# Designing a nanobody against a plasmid stabilization protein

The target was a plasmid stabilization protein from unclassified Opitutaceae.

Target sequence, possibly a single domain: MPPGYDFSLSSKAIRSLLGASTRWRRMTMDAIEQLAGNPFAEADLKESSSEGRTYPVVVRENIIITYWVDHGARIVHVMLIEFVKD

Starting nanobody (VHH), numbered sequentially along the chain: QVQLQESGGGLVQPGGSLRLSCAASGFTGDFLIMGWFRQAPGKEREFVAASLRIRGRTNYADSVKGRFTISTDNAKNTVYLQMNSLNSGDTAVYYCAAITRYSGRLTGAESYAYWGQGTQVTVSS

The two are predicted to dock like this:
Amino acid sequence: MPPGYDFSLSSKAIRSLLGASTRWRRMTMDAIEQLAGNPFAEADLKESSSEGRTYPVVVRENIIITYWVDHGARIVHVMLIEFVKD
Amino acid sequence: QVQLQESGGGLVQPGGSLRLSCAASGFTGDFLIMGWFRQAPGKEREFVAASLRIRGRTNYADSVKGRFTISTDNAKNTVYLQMNSLNSGDTAVYYCAAITRYSGRLTGAESYAYWGQGTQVTVSS
């Protein structure tokens, strides 16, 4: 088991995975495990909320993952998973 | 195939502003990322900014943070670069670039499969 954090999935993220093909679901789980295994890595993009908070965003192929890192709990919280067709 | 066309370049005085546009055609689905690079004579292409096409999720080079803003118009398949507080170091040819399938570093030119022809921005007093 690689060193790193655990992860959690929001209900929105779970619904996205349930609607995805087996291939996309597998690729997404691999990406999430990479994020949890490397919780200090810099993200690809940032999304700003209307409250002024920023959330890291990573892109893996056509999979977009919005998350935040809870360093106190050592958990990567996956908030949103989006699939963009090419 | 994706085809990209930049516009909006020109001559501007230090402290001035320009807005670059890049229109994309040939898209058949949701496009991932559009970005801007620039190249001064004798230098390598340098990352400027990138955004997801659909939502304002962005990345900026440190040299332009706070001065440049990337935005998108999904209805027109167009990305914009608003450049404020321009200085002589911003003089370059600006290239629009696009990723339809991400396979590398977002700030590296090698990650972008599609490129425009470039538009010249010249900042001179």

All structures and binding effects described here were computed predictions, not experimental measurements.

## Candidate 1: Arg57Leu

Arg57Leu, in the binder's CDR2, looked like a step backward in predicted binding. The arginine had formed salt bridges with target Glu47 and Glu82, hydrogen-bonded to Thr66, and rested against Leu45, Glu47 and Val57. Leucine could supply none of the polar interactions, but the mutant could not be placed reliably on the target, so the cause remained uncertain. The starting sequence stayed as the working design.

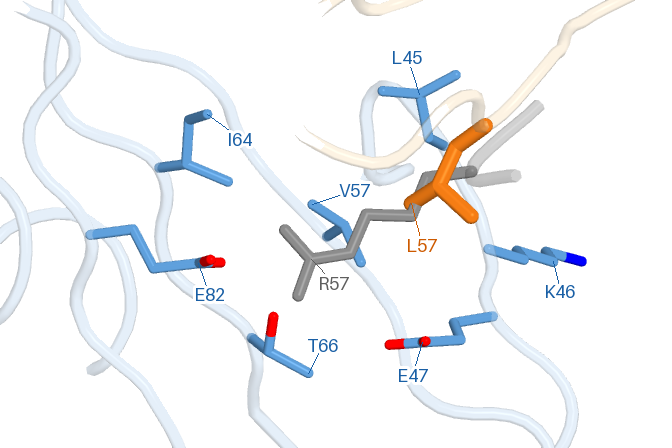
Arg57Leu near target Leu45, Glu47, Val57, Thr66 and Glu82, with the old side chain in gray, the new one in orange and target residues in blue. Only one of the repeated predictions is pictured each time, with dashes for its possible hydrogen bonds; the text follows the consensus of the predictions, so the two can differ.

## Candidate 2: Thr100Val

Thr100Val, in CDR3, left the binder's predicted hold on the target about as it was. Threonine had only grazed target Asn62 and Asp86, and valine grazed Asn62 alone. Exchanging a hydroxyl for a methyl group probably mattered little so far out on the rim. The working design kept threonine.

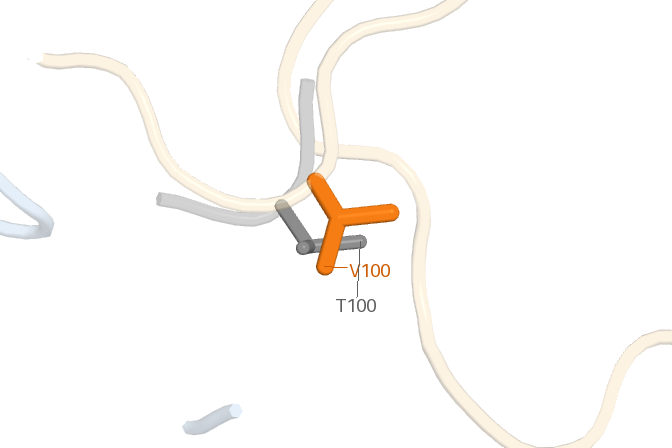
Thr100Val, with no target residue close enough to be drawn.

## Candidate 3: Leu106Phe

Leu106Phe, also in CDR3, produced looser predicted binding than the working design. Leucine had lain against target Asp44 and Leu45. A rigid ring may have been too bulky there, although the mutant yielded no dependable model of the complex to confirm this. Leucine was retained.

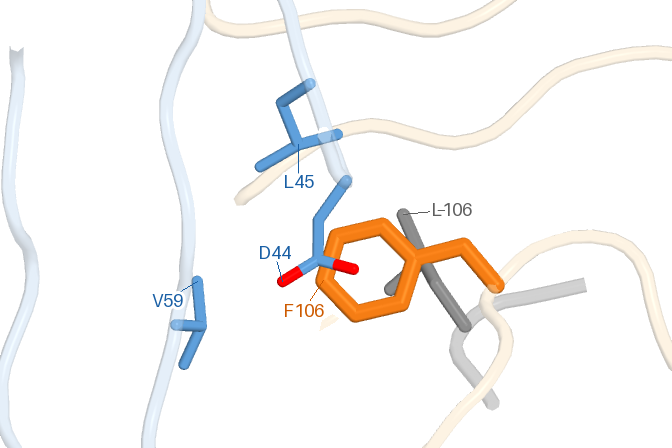
Leu106Phe beside target Asp44, Leu45 and Val59.

## Candidate 4: Tyr102Leu

The CDR3 mutation Tyr102Leu was predicted to stabilize binding. Tyrosine had touched target Asp44 and Val59 and hydrogen-bonded to Asp44. Leucine gave up Asp44 but kept the Val59 contact and the backbone-to-backbone hydrogen bond with target Glu61. Nearby, binder Thr100 gained a backbone hydrogen bond to target Asn62, and binder Arg101 settled against Glu61.

A compact aliphatic side chain apparently suited Val59 well enough to outweigh the lost hydrogen bond. This candidate became the working design.

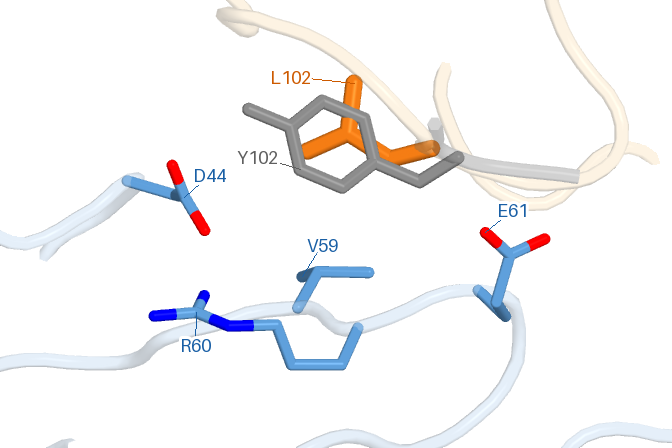
Tyr102Leu with target Asp44, Val59, Arg60 and Glu61.

## Candidate 5: Arg57Lys

Arg57Lys looked like a setback in the predictions. Lysine preserved both salt bridges, to target Glu47 and Glu82, and the contact with Val57. It lost a contact that arginine made with target Lys46 in the working design, while binder Ile54 gained one with target Ile64. These small shifts did not clearly explain the result, but keeping the charge was evidently not enough. The mutation was dropped.

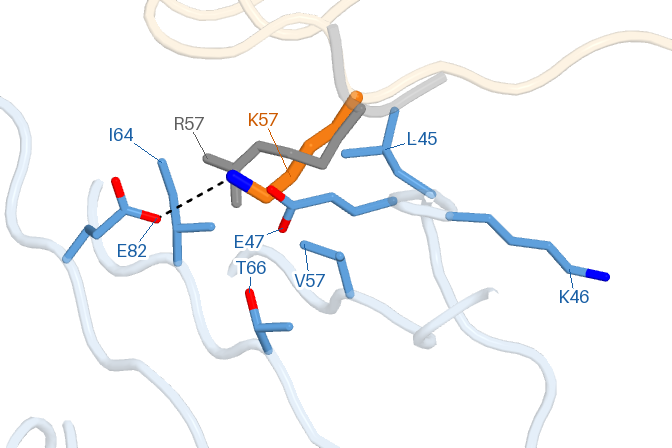
Arg57Lys among target Lys46, Glu47, Val57 and Glu82.

## Candidate 6: Arg57Ser

Arg57Ser tightened the binder's predicted hold on the target. Serine surrendered both of arginine's salt bridges and its contacts with target Lys46 and Val57, making just a hydrogen bond to Glu47. However, the neighboring binder residue Arg55 now leaned against Glu47 and hydrogen-bonded to target Thr66.

Two long, positive side chains may have been competing for one acidic patch, so that a small polar residue at 57 let Arg55 fit better. Ser57 joined Leu102 in the working design.

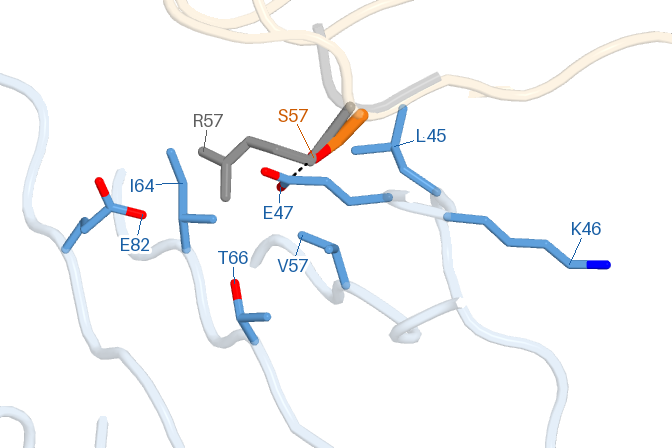
Arg57Ser with target Lys46, Glu47, Val57, Thr66 and Glu82.

## Candidate 7: Leu102His

Compared with the working design, Leu102His gave weaker predicted binding. Histidine kept both the contact with target Val59 and the backbone bond with Glu61, and binder Ser57 picked up a contact with target Leu45. With no contact lost, the likely difference was chemical: a polar ring made a poorer partner for valine than leucine did. Leucine stayed.

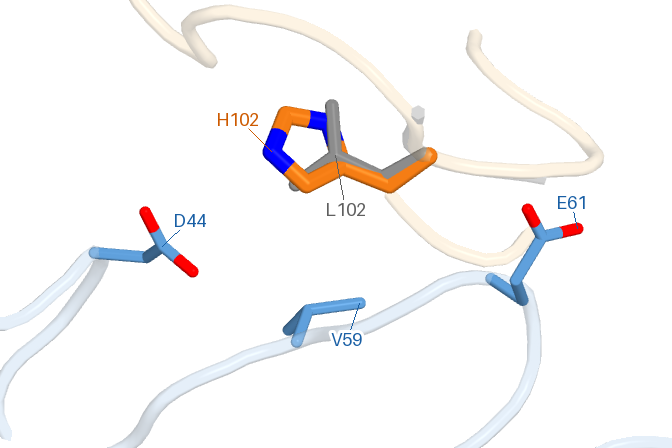
Leu102His near target Asp44, Val59 and Glu61.

## Candidate 8: Leu106Val

Leu106Val was predicted to be roughly neutral for binding. In the working design, leucine touched target Leu45, whereas valine touched Asp44 instead. Binder Ser57 gained a contact with Leu45, and binder Arg101 lost a hydrogen bond to target Asn62. Position 106 thus seemed to tolerate a smaller aliphatic residue more readily than an aromatic ring. With no clear gain, the working design was unchanged.

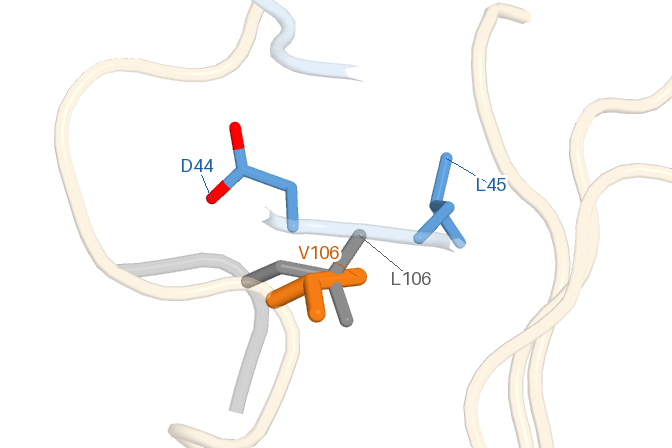
Leu106Val beside target Asp44 and Leu45.

## Candidate 9: Leu102Asp

The Leu102Asp mutant looked like a large step backward in predicted binding. Aspartate abandoned target Val59 for Arg60 and Glu61. Leucine's backbone-to-backbone bond with Glu61 gave way to new hydrogen bonds with the Glu61 backbone and with Asn62. Binder Thr100 and Arg101 both lost their bonds to Asn62, although binder Ser57 and Leu106 gained contacts with target Leu45 and Asp44, respectively.

The mutation probably cost twice, removing hydrophobic cover from Val59 and bringing negative charge beside Glu61. It was discarded.

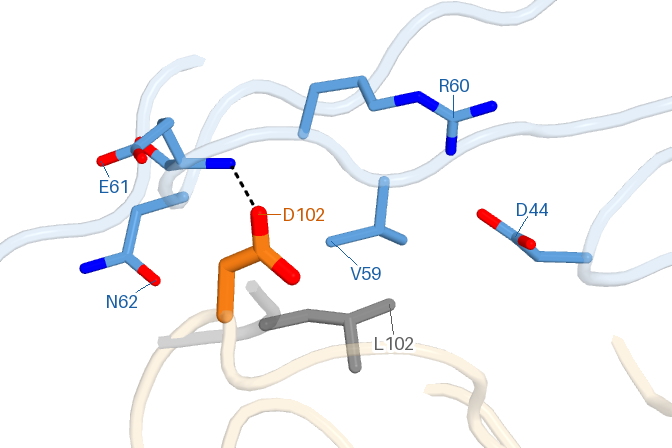
Leu102Asp with target Asp44, Val59, Arg60, Glu61 and Asn62.

## Candidate 10: Leu52Phe

Leu52Phe, in CDR2, greatly loosened the binder's predicted hold. Leucine had nestled against target Leu45 and Ile64, a good match of aliphatic surfaces. Phenylalanine was also hydrophobic, so excess bulk was a plausible cause, but the mutant's position on the target was too uncertain to show it. The working design kept Leu52.

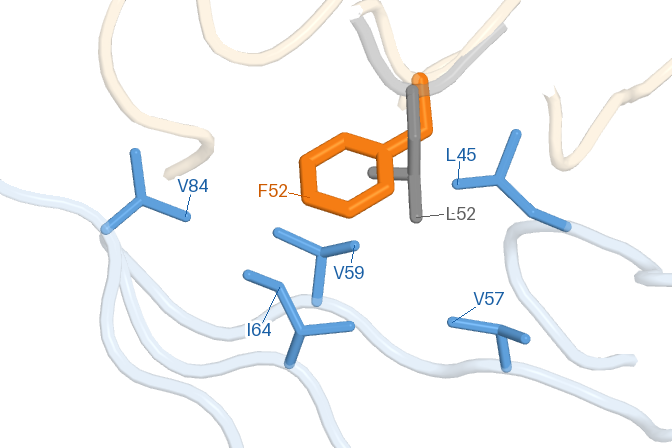
Leu52Phe among target Leu45, Val57, Val59, Ile64 and Val84.

## Candidate 11: Ser57Glu

Ser57Glu produced far looser predicted binding than the working design. Glutamate touched target Leu45, Lys46 and Val57, but serine's hydrogen bond to Glu47 disappeared. Binder Arg55 also lost both its close contact and its salt bridge with Glu47. A longer, negative side chain next to this acidic patch probably repelled it and disturbed the arginine. Serine was retained.

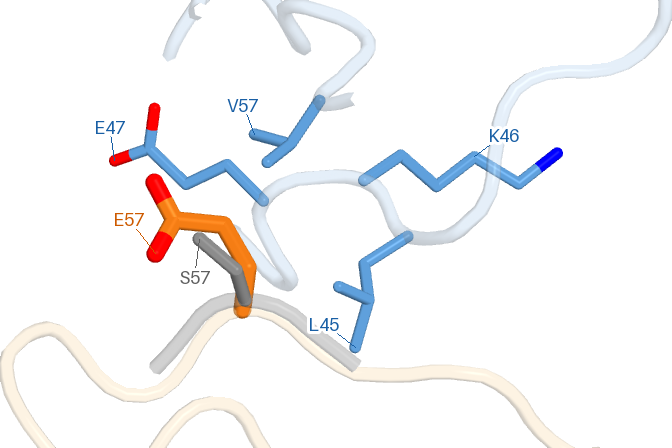
Ser57Glu near target Leu45, Lys46, Glu47 and Val57.

## Candidate 12: Ser57His

Ser57His was predicted to destabilize binding. In place of serine's single hydrogen bond, histidine touched target Lys46, Glu47 and Val57 and bonded to the backbone of target Tyr55. Yet binder Arg55 again lost its contact and salt bridge with Glu47. Even without a negative charge, a larger residue here seemed to gain contacts at its neighbor's expense. The mutation was not kept.

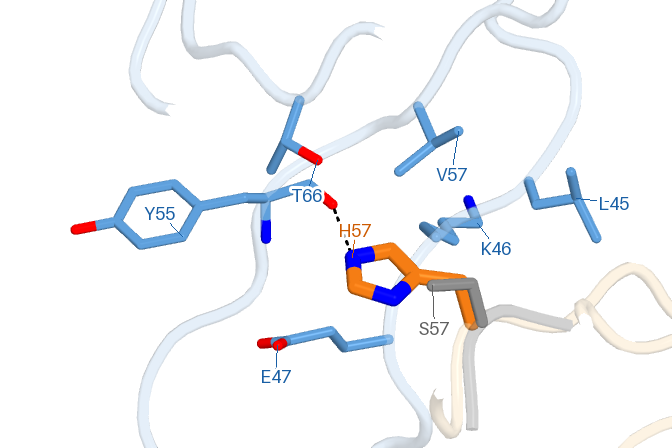
Ser57His with target Lys46, Glu47, Tyr55 and Val57.

## Candidate 13: Leu102Tyr

Leu102Tyr, which restored the original residue, looked like a loss in predicted binding. Tyrosine recovered its contact and hydrogen bond with target Asp44 and still touched Val59. This time, however, the backbone bond with target Glu61 was absent, as was the bond from binder Arg101 to target Asn62. The preference for leucine therefore held with serine at binder position 57, and Leu102 stayed.

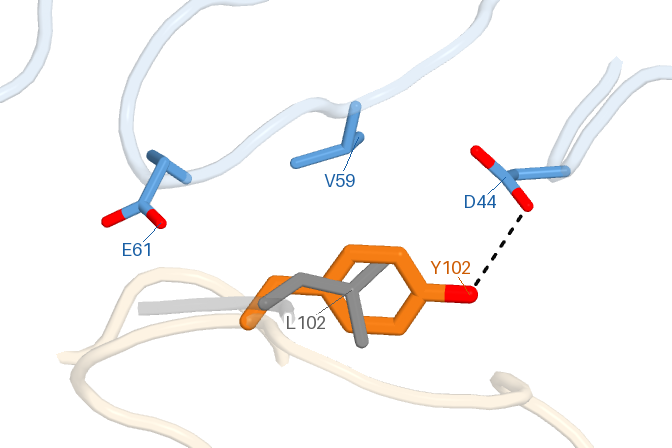
Leu102Tyr beside target Asp44, Val59 and Glu61.

## Candidate 14: Leu32Phe

Leu32Phe, in CDR1, weakened the binder's predicted grip. In the working design, leucine met a hydrophobic cluster of target Val59, Ile64 and Val84. Phenylalanine touched all three and reached Asn62 as well. The contacts alone did not explain the decline, though the ring may have crowded an already filled site. The working design was unchanged.

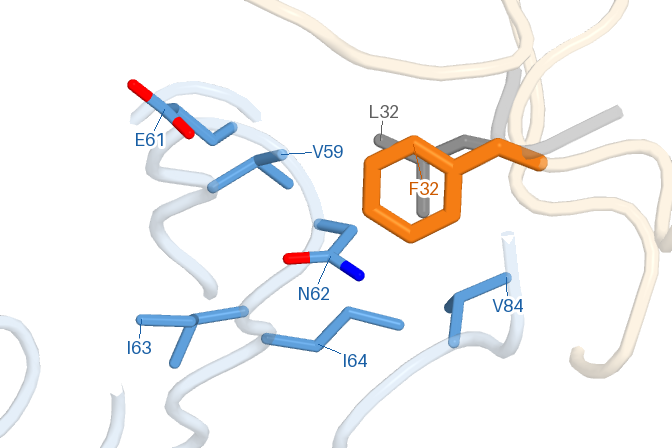
Leu32Phe against target Val59, Asn62, Ile64 and Val84.

## Candidate 15: Leu102Phe

Relative to the working design, Leu102Phe gave looser predicted binding. Phenylalanine kept the contact with target Val59 and the backbone bond with Glu61 and added a contact with Asp44, while binder Arg101 lost its bond to target Asn62. Since this ring was nonpolar and still fell short, as histidine and tyrosine had, shape probably mattered alongside hydrophobicity. Leucine was retained.

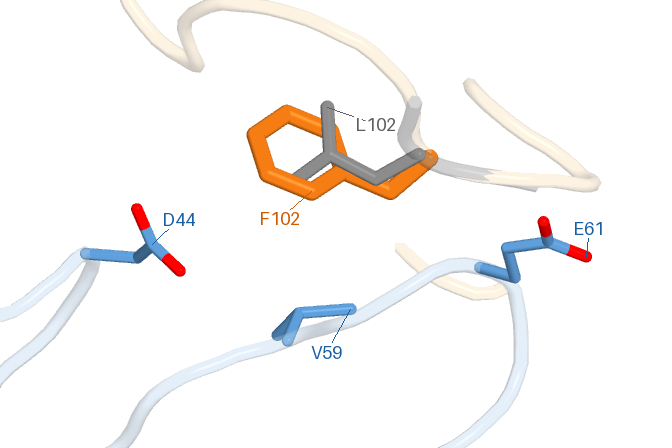
Leu102Phe with target Asp44, Val59 and Glu61.

## Candidate 16: Leu102Arg

Leu102Arg was predicted to be unfavorable for binding. Arginine preserved leucine's interactions and added a salt bridge with target Asp44, a hydrogen bond to the Val59 backbone and a contact with Glu61. Binder Ser57 and Leu106 gained contacts with target Leu45 and Asp44, respectively, but binder Arg55 lost one with Glu47.

The new positive charge also lay close to target Arg60. That repulsion, with the cost of stripping water from a charged group, may have outweighed the additions. The mutation was rejected.

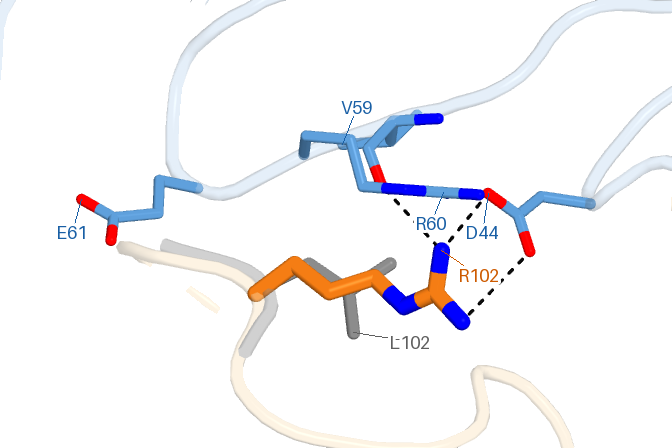
Leu102Arg among target Asp44, Val59, Arg60 and Glu61.

## Candidate 17: Leu32Val

The Leu32Val mutant looked like an improvement in predicted binding. Valine reached the same target residues as leucine: Val59, Ile64 and Val84. Binder Leu106 gained a contact with target Asp44, while binder Thr100 and Arg101 lost their hydrogen bonds to Asn62, suggesting that those bonds were dispensable.

The contacts offered no clear reason for the gain, but the order of valine, leucine and phenylalanine suggested that less bulk fitted this cluster better. Val32 was carried into the working design.

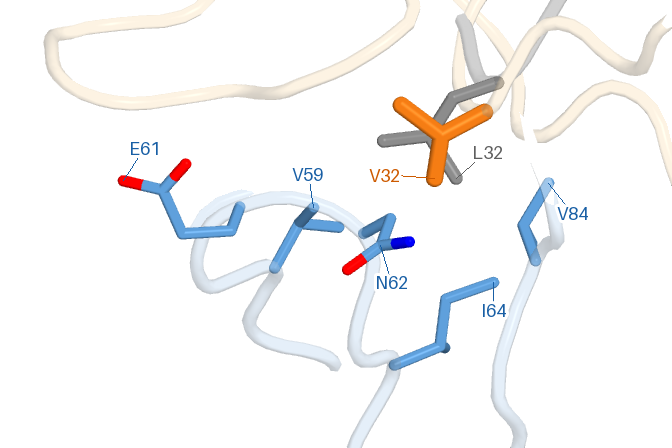
Leu32Val against target Val59, Ile64 and Val84.

## What the predictions favored for this target

The best design combined Leu32Val, Arg57Ser and Tyr102Leu. Its predicted binding was far better than that of the starting nanobody, and its interface was modelled with confidence.

Final sequence: QVQLQESGGGLVQPGGSLRLSCAASGFTGDFVIMGWFRQAPGKEREFVAASLRIRGSTNYADSVKGRFTISTDNAKNTVYLQMNSLNSGDTAVYYCAAITRLSGRLTGAESYAYWGQGTQVTVSS

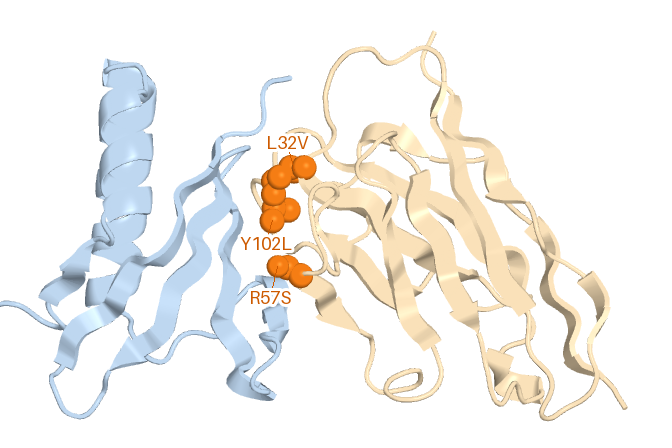
The whole final complex, with the target in pale blue, the binder in pale orange and the side chains that differ from the start as orange spheres.

The predictions favored modest aliphatic side chains over the target's hydrophobic surface. Binder Val32 covered target Val59, Ile64 and Val84, Leu52 met Leu45 and Ile64, and Leu102 rested on Val59. Binder Leu106 lay against target Asp44 and Leu45, where valine served about equally well. Binder Ile33 and Ile54, which were never varied, added contacts with target Val59 and Ile64, respectively.

At the acidic patch, the predictions favored one arginine with a small polar neighbor. Binder Arg55 formed salt bridges with target Glu47 and Glu82 and a hydrogen bond to Thr66, while Ser57 bonded to Glu47. Elsewhere, binder Arg101 paired with target Asp86. Backbone-to-backbone bonds linked binder Asp30, Thr58 and Leu102 to target Lys85, Lys46 and Glu61, respectively, and binder Asn59 bonded to the backbone of target Asp44.

The predictions disfavored aromatic rings at binder positions 32, 52, 102 and 106, long or bulky residues at 57, and charge at 57 or 102, especially negative charge. All three retained mutations made a side chain smaller, which suggested that this target rewarded an uncrowded fit more than additional contacts.